Substitutions in an antibody Fv against a bacterial STAS domain-containing protein

Target sequence: MTIDTAITQKENETEIMITGELDEQGAEQLKEAFTALLAQAPTVVKINLIGTEIMGSSAIGKILLFYKNFTVGGGRLSVINLAPHLLELFKELKLDSLFPIVGR

Starting Fv, with each chain numbered sequentially: VH: QVQLQQSGAELVRAGSSVKMSCKASGYDFEFSIMNWVKQRPGQGLEWIGYIIVLVDLVSYNEKFKGKTTLTVDRSSSTAYMQLRSLTSEDAAVYFCARIDIISPLLFTRAMESWGQGTTLTVSS VL: DIQMTQTTSSLSASLGDRVTISCRASQDISKYLNWYQQKPDGTVKLLIYYASSLHSGVPSRFSGSGSGTDYSLTISNLEHEDIATYFCQQGRRYPRTFGGGTKLEIK

Co-folded model of the target and the binder:
Amino acid sequence: MTIDTAITQKENETEIMITGELDEQGAEQLKEAFTALLAQAPTVVKINLIGTEIMGSSAIGKILLFYKNFTVGGGRLSVINLAPHLLELFKELKLDSLFPIVGR
Amino acid sequence: QVQLQQSGAELVRAGSSVKMSCKASGYDFEFSIMNWVKQRPGQGLEWIGYIIVLVDLVSYNEKFKGKTTLTVDRSSSTAYMQLRSLTSEDAAVYFCARIDIISPLLFTRAMESWGQGTTLTVSS
Amino acid sequence: DIQMTQTTSSLSASLGDRVTISCRASQDISKYLNWYQQKPDGTVKLLIYYASSLHSGVPSRFSGSGSGTDYSLTISNLEHEDIATYFCQQGRRYPRTFGGGTKLEIK
């Protein structure tokens, strides 16, 4: 299935809220959304996963690629509203040492 | 076809250091979580730690923290493990084992691909 | 740390036999249990992941089962190539831990 993204920008903070399943197709759509987001030259990005219960490994890869590209320029990332099993996986990979991670 | 080719056997004096390599081919090295595993003769397996290549994130088993350093060289698709202050307890076979971040098996926490092992002998 | 116990350190069986190798965790690992085969030459392969799922290319005579703290690997119709040491590994918590191994020999 596909995803919907909703981008909200206030001051220097940009939030991208993702709704739907982050399967293989959703991961490609996420990559496209991240590319568009980077073009807006944000300084602080918050990825909101309140609408996502299912995330495939490809989407995790896209998030890490975004992190790498975004932080080269001094950007700061956080990820919020992770479902419990996703929060557990992210913490097992120690991704919370790279960026703030908050569960639901 | 995924292959992990490890460096050859090492004979090293106690008190010194050794650095062994694990060269990956047949997949995108950047998406590797490279694990390292120790096997002493006639014994089970011990997990040493991992490095997430894409972001240079390292995690160590506390037992091996201070003993080991994990690094990567992206240009050669090679992961490295350095062991310092060698003792007879470090004599073992060491394996690299890869988890692919973009593989569905990521969620199983299984180490899908293993190198052939590097035998380390420590002399007094 | 979660301790993984394989109480049988070695087994001897005949060609064609069915053998079962047990693995017990010191706490619930919620099916995050993987099985590996180490051949006599030292090479290691993943056999079973997530307690019961067969890895690609592994013969169907291998199967896994279990939940909670108790898991097993079954090899049906034993063949000469099955001479190996079998390790369980929990993926529930870091550090990842392995059972002590069960060496299978053909008599």

All structures and binding effects are computational predictions, with no experimental measurement behind them.

With heavy E30→D and F107→A, the predicted interaction is undermined. The shorter D30 loses the salt bridge to target K68. The F107 ring, in CDR-H3, rests against target G56, S57, I60 and L89, whereas alanine only grazes L89. Either loss could contribute, and the parent sequence is kept.

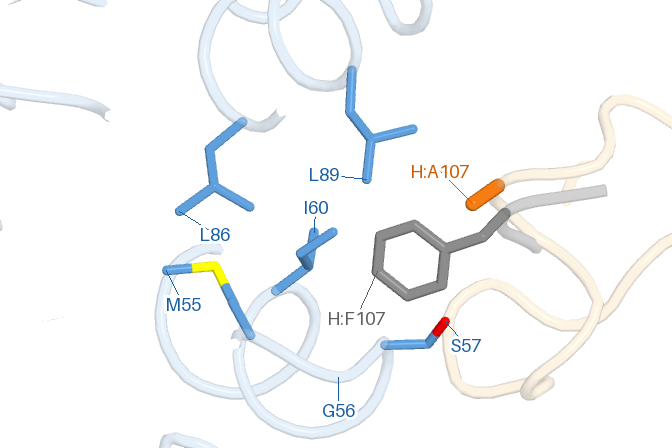
Heavy F107→A near target G56, S57, I60 and L89, with the old side chain gray, the new one orange and target residues blue. Dashes in these pictures mark polar contacts in a single prediction; the discussion ignores those that don't recur across predictions.

Heavy I52→M with L106→K gives a large predicted regression from the parent sequence. I52 packs against target L93, but the more flexible methionine only brushes that area. Lysine gives up the contact of L106 with target S57, and heavy F31 leaves target L65. Looser nonpolar packing is a plausible cause.

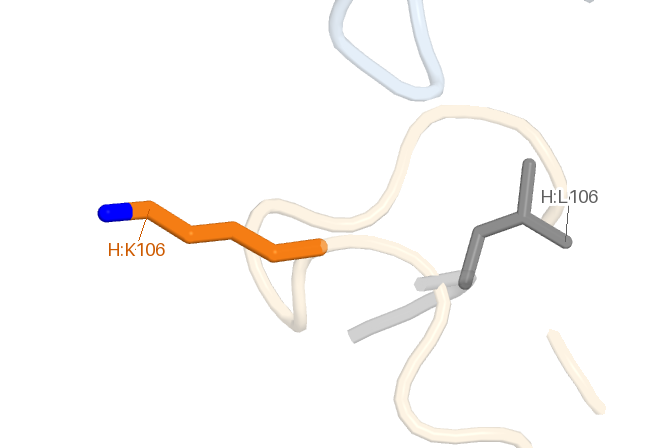
Heavy L106→K, with the old binder laid onto the new pose and no target residue near enough to draw.

For heavy F31→I, the predicted binding verdict is worse. This CDR-H1 phenylalanine lies against target L65, and the smaller isoleucine finds no steady partner. New contacts elsewhere, including heavy I101 against target L64, apparently do not compensate in this background, so F31 stays.

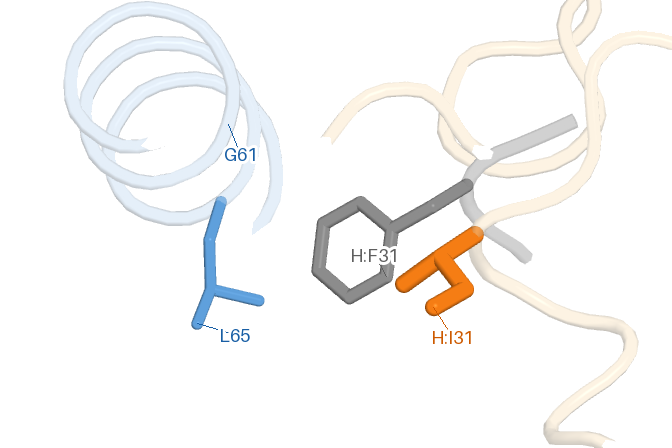
Heavy F31→I beside target G61 and L65.

Heavy V55→D and S59→P together are predicted to hurt binding greatly. In the parent sequence, these CDR-H2 residues pack against target Y67 and L98 (V55) and hydrogen-bond to target K94 (S59). The variant cannot be placed on the target with confidence, so its contacts are unknown. A charge on a hydrophobic patch or a proline-constrained backbone could be responsible.

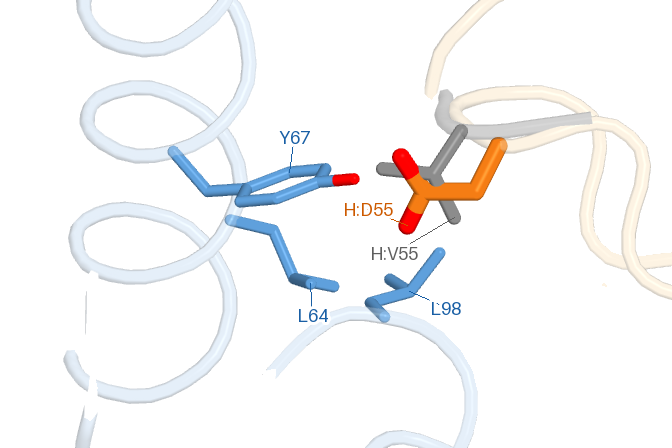
Heavy V55→D near target L64, Y67 and L98.

With heavy L54→Q and light Y94→R, the modelled interaction is weakened. Q54 keeps the contact with target L64 and hydrogen-bonds to the backbone of target G61, but loses target L65. Light R94 trades packing on target E92 for hydrogen bonds to the backbone of target K91 and E92, and for packing on target K94. Heavy F31 also leaves L65, so the added polar bonds may not repay the lost hydrophobic contact.

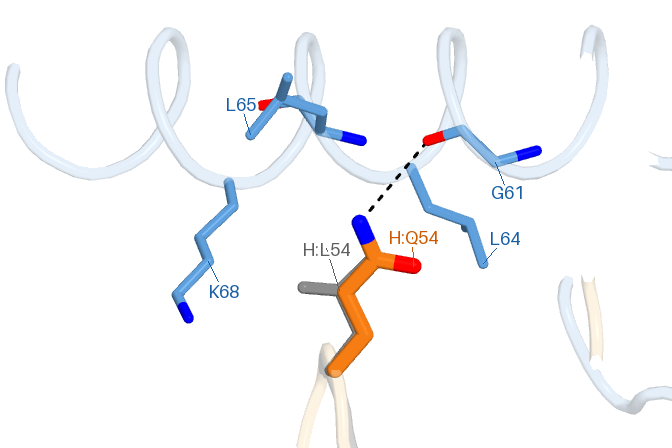
Heavy L54→Q among target G61, L64, L65 and K68.

Heavy L54→I with I101→F is a predicted improvement and becomes the parent sequence. I54 preserves the packing against target L64 and L65. In CDR-H3, I101 only skims the target, whereas F101 lies against target I60, G61 and L64, and its backbone hydrogen-bonds to target S57 and S58. Glycine's lack of a side chain plausibly leaves room for the ring on this helix, although the two substitutions are not separated here.

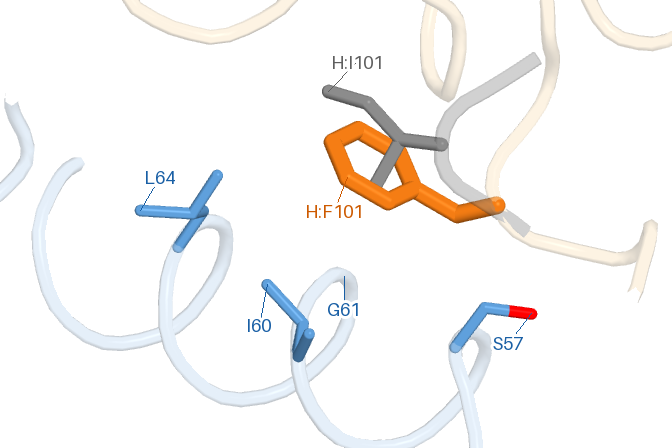
Heavy I101→F against target S57, I60, G61 and L64.

For heavy F101→S, predicted binding is much worse. Serine retains only glancing contact with target S57 and S58, and both the ring's packing and the backbone hydrogen bonds disappear. This single substitution suggests that the large side chain both covers the helix and holds the loop where its backbone can bond.

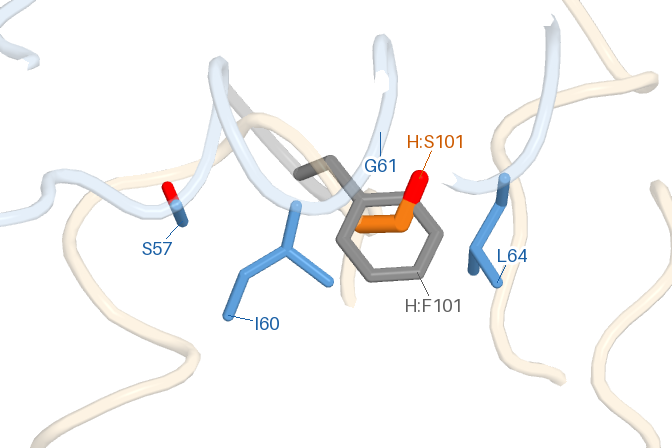
Heavy F101→S near target S57, I60, G61 and L64.

Heavy Y50→K and F107→S are together predicted to hurt binding. Y50 packs on target L93 and hydrogen-bonds to the backbone of target E92 and L93, while lysine hardly touches the surface. S107 leaves the patch around target I60 and L89 altogether. Replacing both rings with polar side chains probably exposes nonpolar surface, though the share of each is unknown.

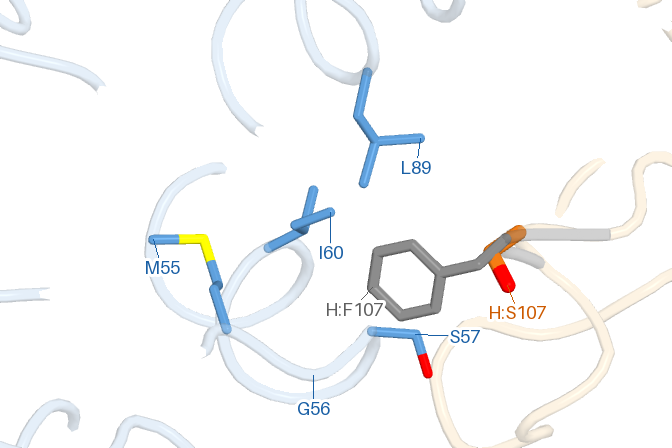
Heavy F107→S near target M55, G56, S57, I60 and L89.

With heavy F107→H alone, the predicted interaction is undermined. Histidine only brushes target M55, G56, S57 and L89, and heavy Y50 no longer packs on target L93. As the alanine and serine variants also suggest, this site seems to need hydrophobic bulk that a smaller, polar ring cannot supply.

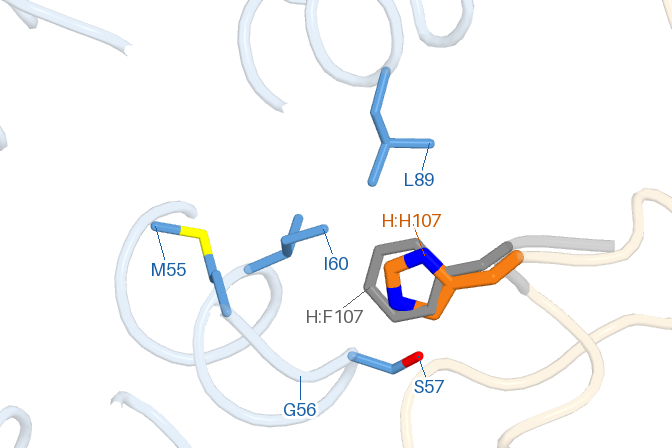
Heavy F107→H beside target M55, G56, S57, I60 and L89.

Heavy I102→N is a predicted improvement on the parent sequence and is carried forward. Both residues make only marginal contact with target S57 and S58, and heavy Y50 loses its packing on target L93 and its bond to the E92 backbone. The contacts do not explain the gain, although a polar residue may suit this lightly engaged position.

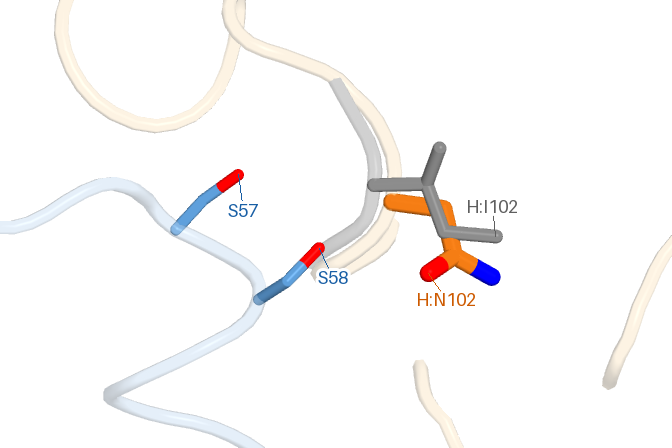
Heavy I102→N beside target S57 and S58.

For heavy F31→I with T108→Q, the predicted verdict is improved binding, and both join the parent sequence. F31, which by now rests on target G61 instead of L65, gives way to an isoleucine with no steady contact. Neither T108 nor Q108 engages the target consistently, so the contacts offer no explanation. Since F31→I alone was unfavorable earlier, the difference may lie in Q108 or in the changed background.

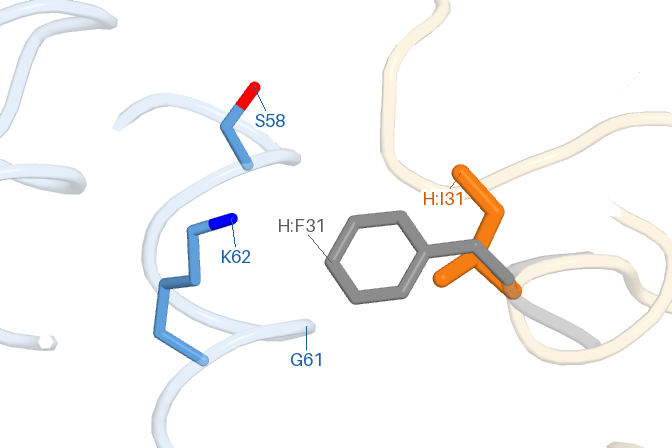
Heavy F31→I near target S58, G61 and K62.

Heavy F101→D and L106→E are predicted to hurt binding severely. D101 keeps backbone hydrogen bonds to target S57 and S58 but loses the packing on target I60, G61 and L64, and E106 makes no steady contact. The pose shifts, and heavy E30 and S103 lose their bonds to target K68 and S57, respectively. Carboxylates appear poorly suited to this uncharged surface.

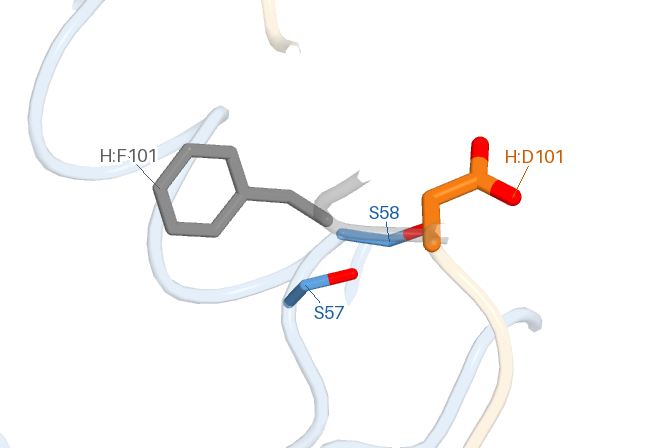
Heavy F101→D near target S57 and S58, with the old binder laid onto the new pose.

With heavy S103→I and L106→F, the modelled interaction is greatly weakened. I103 loses the backbone hydrogen bond to target S57. F106 leaves S57 for target I60, L89 and L93, and heavy R109 stops packing on target E92. The larger ring reaches the patch that heavy F107 occupies in the parent sequence, so the added bulk may rearrange CDR-H3 at a net cost.

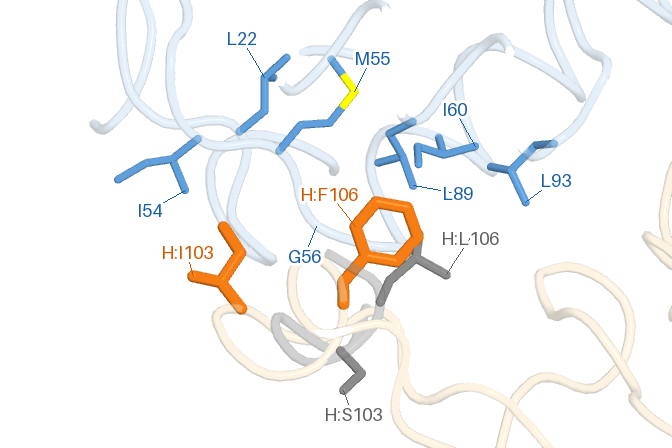
Heavy L106→F and S103→I near target M55, G56, I60, L89 and L93, with the old binder laid onto the new pose.

Heavy E30→I gives essentially no predicted change, and the parent sequence is retained. The salt bridge to target K68 is replaced by a faint contact with target L65. That ion pair thus seems dispensable, which hints that F107→A was the costlier substitution in the earlier E30→D variant.

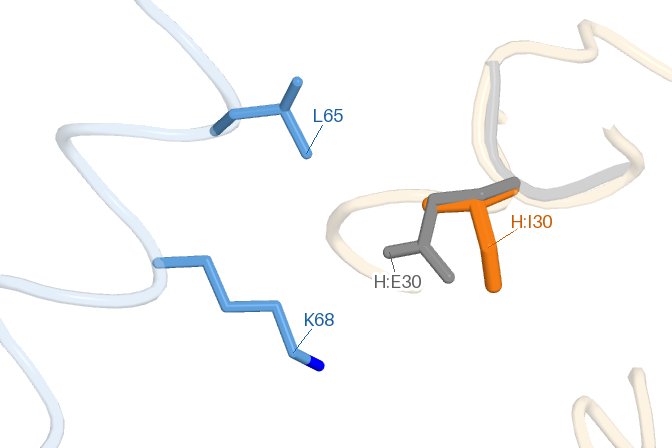
Heavy E30→I beside target L65 and K68.

For heavy S59→D with L106→S, predicted binding is much worse. D59 keeps its packing on target K94 and adds a salt bridge to it. However, S106 loses target S57, and neighboring heavy F107 lets go of target G56 and S57. The new ion pair may be unable to offset a loosened CDR-H3.

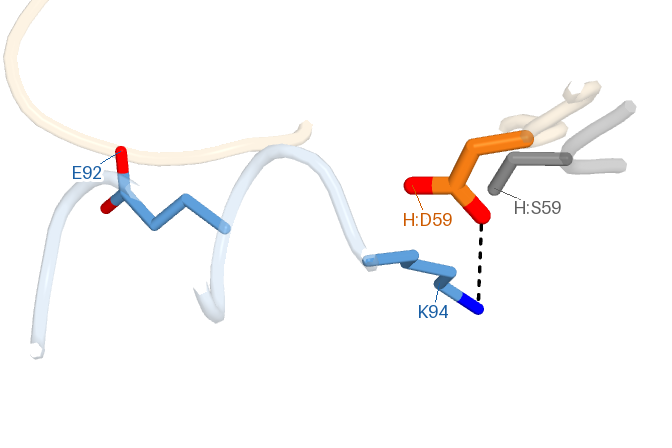
Heavy S59→D beside target E92 and K94.

Light G91→N and R96→K, both in CDR-L3, are predicted to hurt binding greatly. Position 91 only grazes target E92 before and after, while K96 loses the salt bridge that R96 makes with it. Lysine conserves the charge but lacks arginine's reach and forked hydrogen-bonding group, a likely cause, though crowding by N91 cannot be excluded.

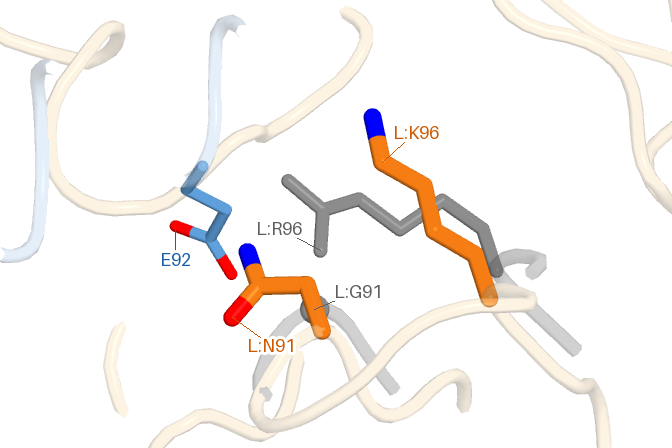
Light R96→K and G91→N near target E92.

The best design carries heavy F31→I, L54→I, I101→F, I102→N and T108→Q. It is predicted to bind far better than the starting Fv, with a confidently modelled interface.

Final sequence: VH: QVQLQQSGAELVRAGSSVKMSCKASGYDFEISIMNWVKQRPGQGLEWIGYIIVIVDLVSYNEKFKGKTTLTVDRSSSTAYMQLRSLTSEDAAVYFCARIDFNSPLLFQRAMESWGQGTTLTVSS VL: DIQMTQTTSSLSASLGDRVTISCRASQDISKYLNWYQQKPDGTVKLLIYYASSLHSGVPSRFSGSGSGTDYSLTISNLEHEDIATYFCQQGRRYPRTFGGGTKLEIK

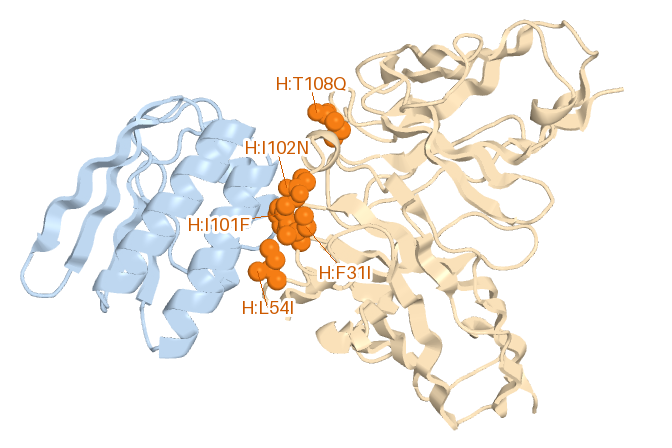
The final complex, with the target pale blue, the binder pale orange and side chains that differ from the start as orange spheres.

The predictions favor a hydrophobic core supplied by the heavy chain. They call for phenylalanine at heavy 101, over target I60, G61 and L64, and at heavy 107, over target M55, G56, I60 and L89. Aliphatic residues at heavy 52, 54 and 55 cover target L93, L64, L65, Y67 and L98, with heavy Y50 bonding to the L93 backbone. Around target S57, the favored arrangement is heavy L106 together with backbone hydrogen bonds from heavy F101 and S103. Every replacement of L106 accompanies a large predicted loss, though none is tested alone.

On the acidic side of the site, the models favor keeping arginine at light 96 opposite target E92, in a cluster where heavy R109 also pairs with E92 and light R92 with target E88. Heavy 30 tolerates losing its charge, and heavy 102 does better as asparagine than as isoleucine. The predictions disfavor shrinking either CDR-H3 phenylalanine, placing charges on the nonpolar patches, and giving up established packing for extra hydrogen bonds or salt bridges.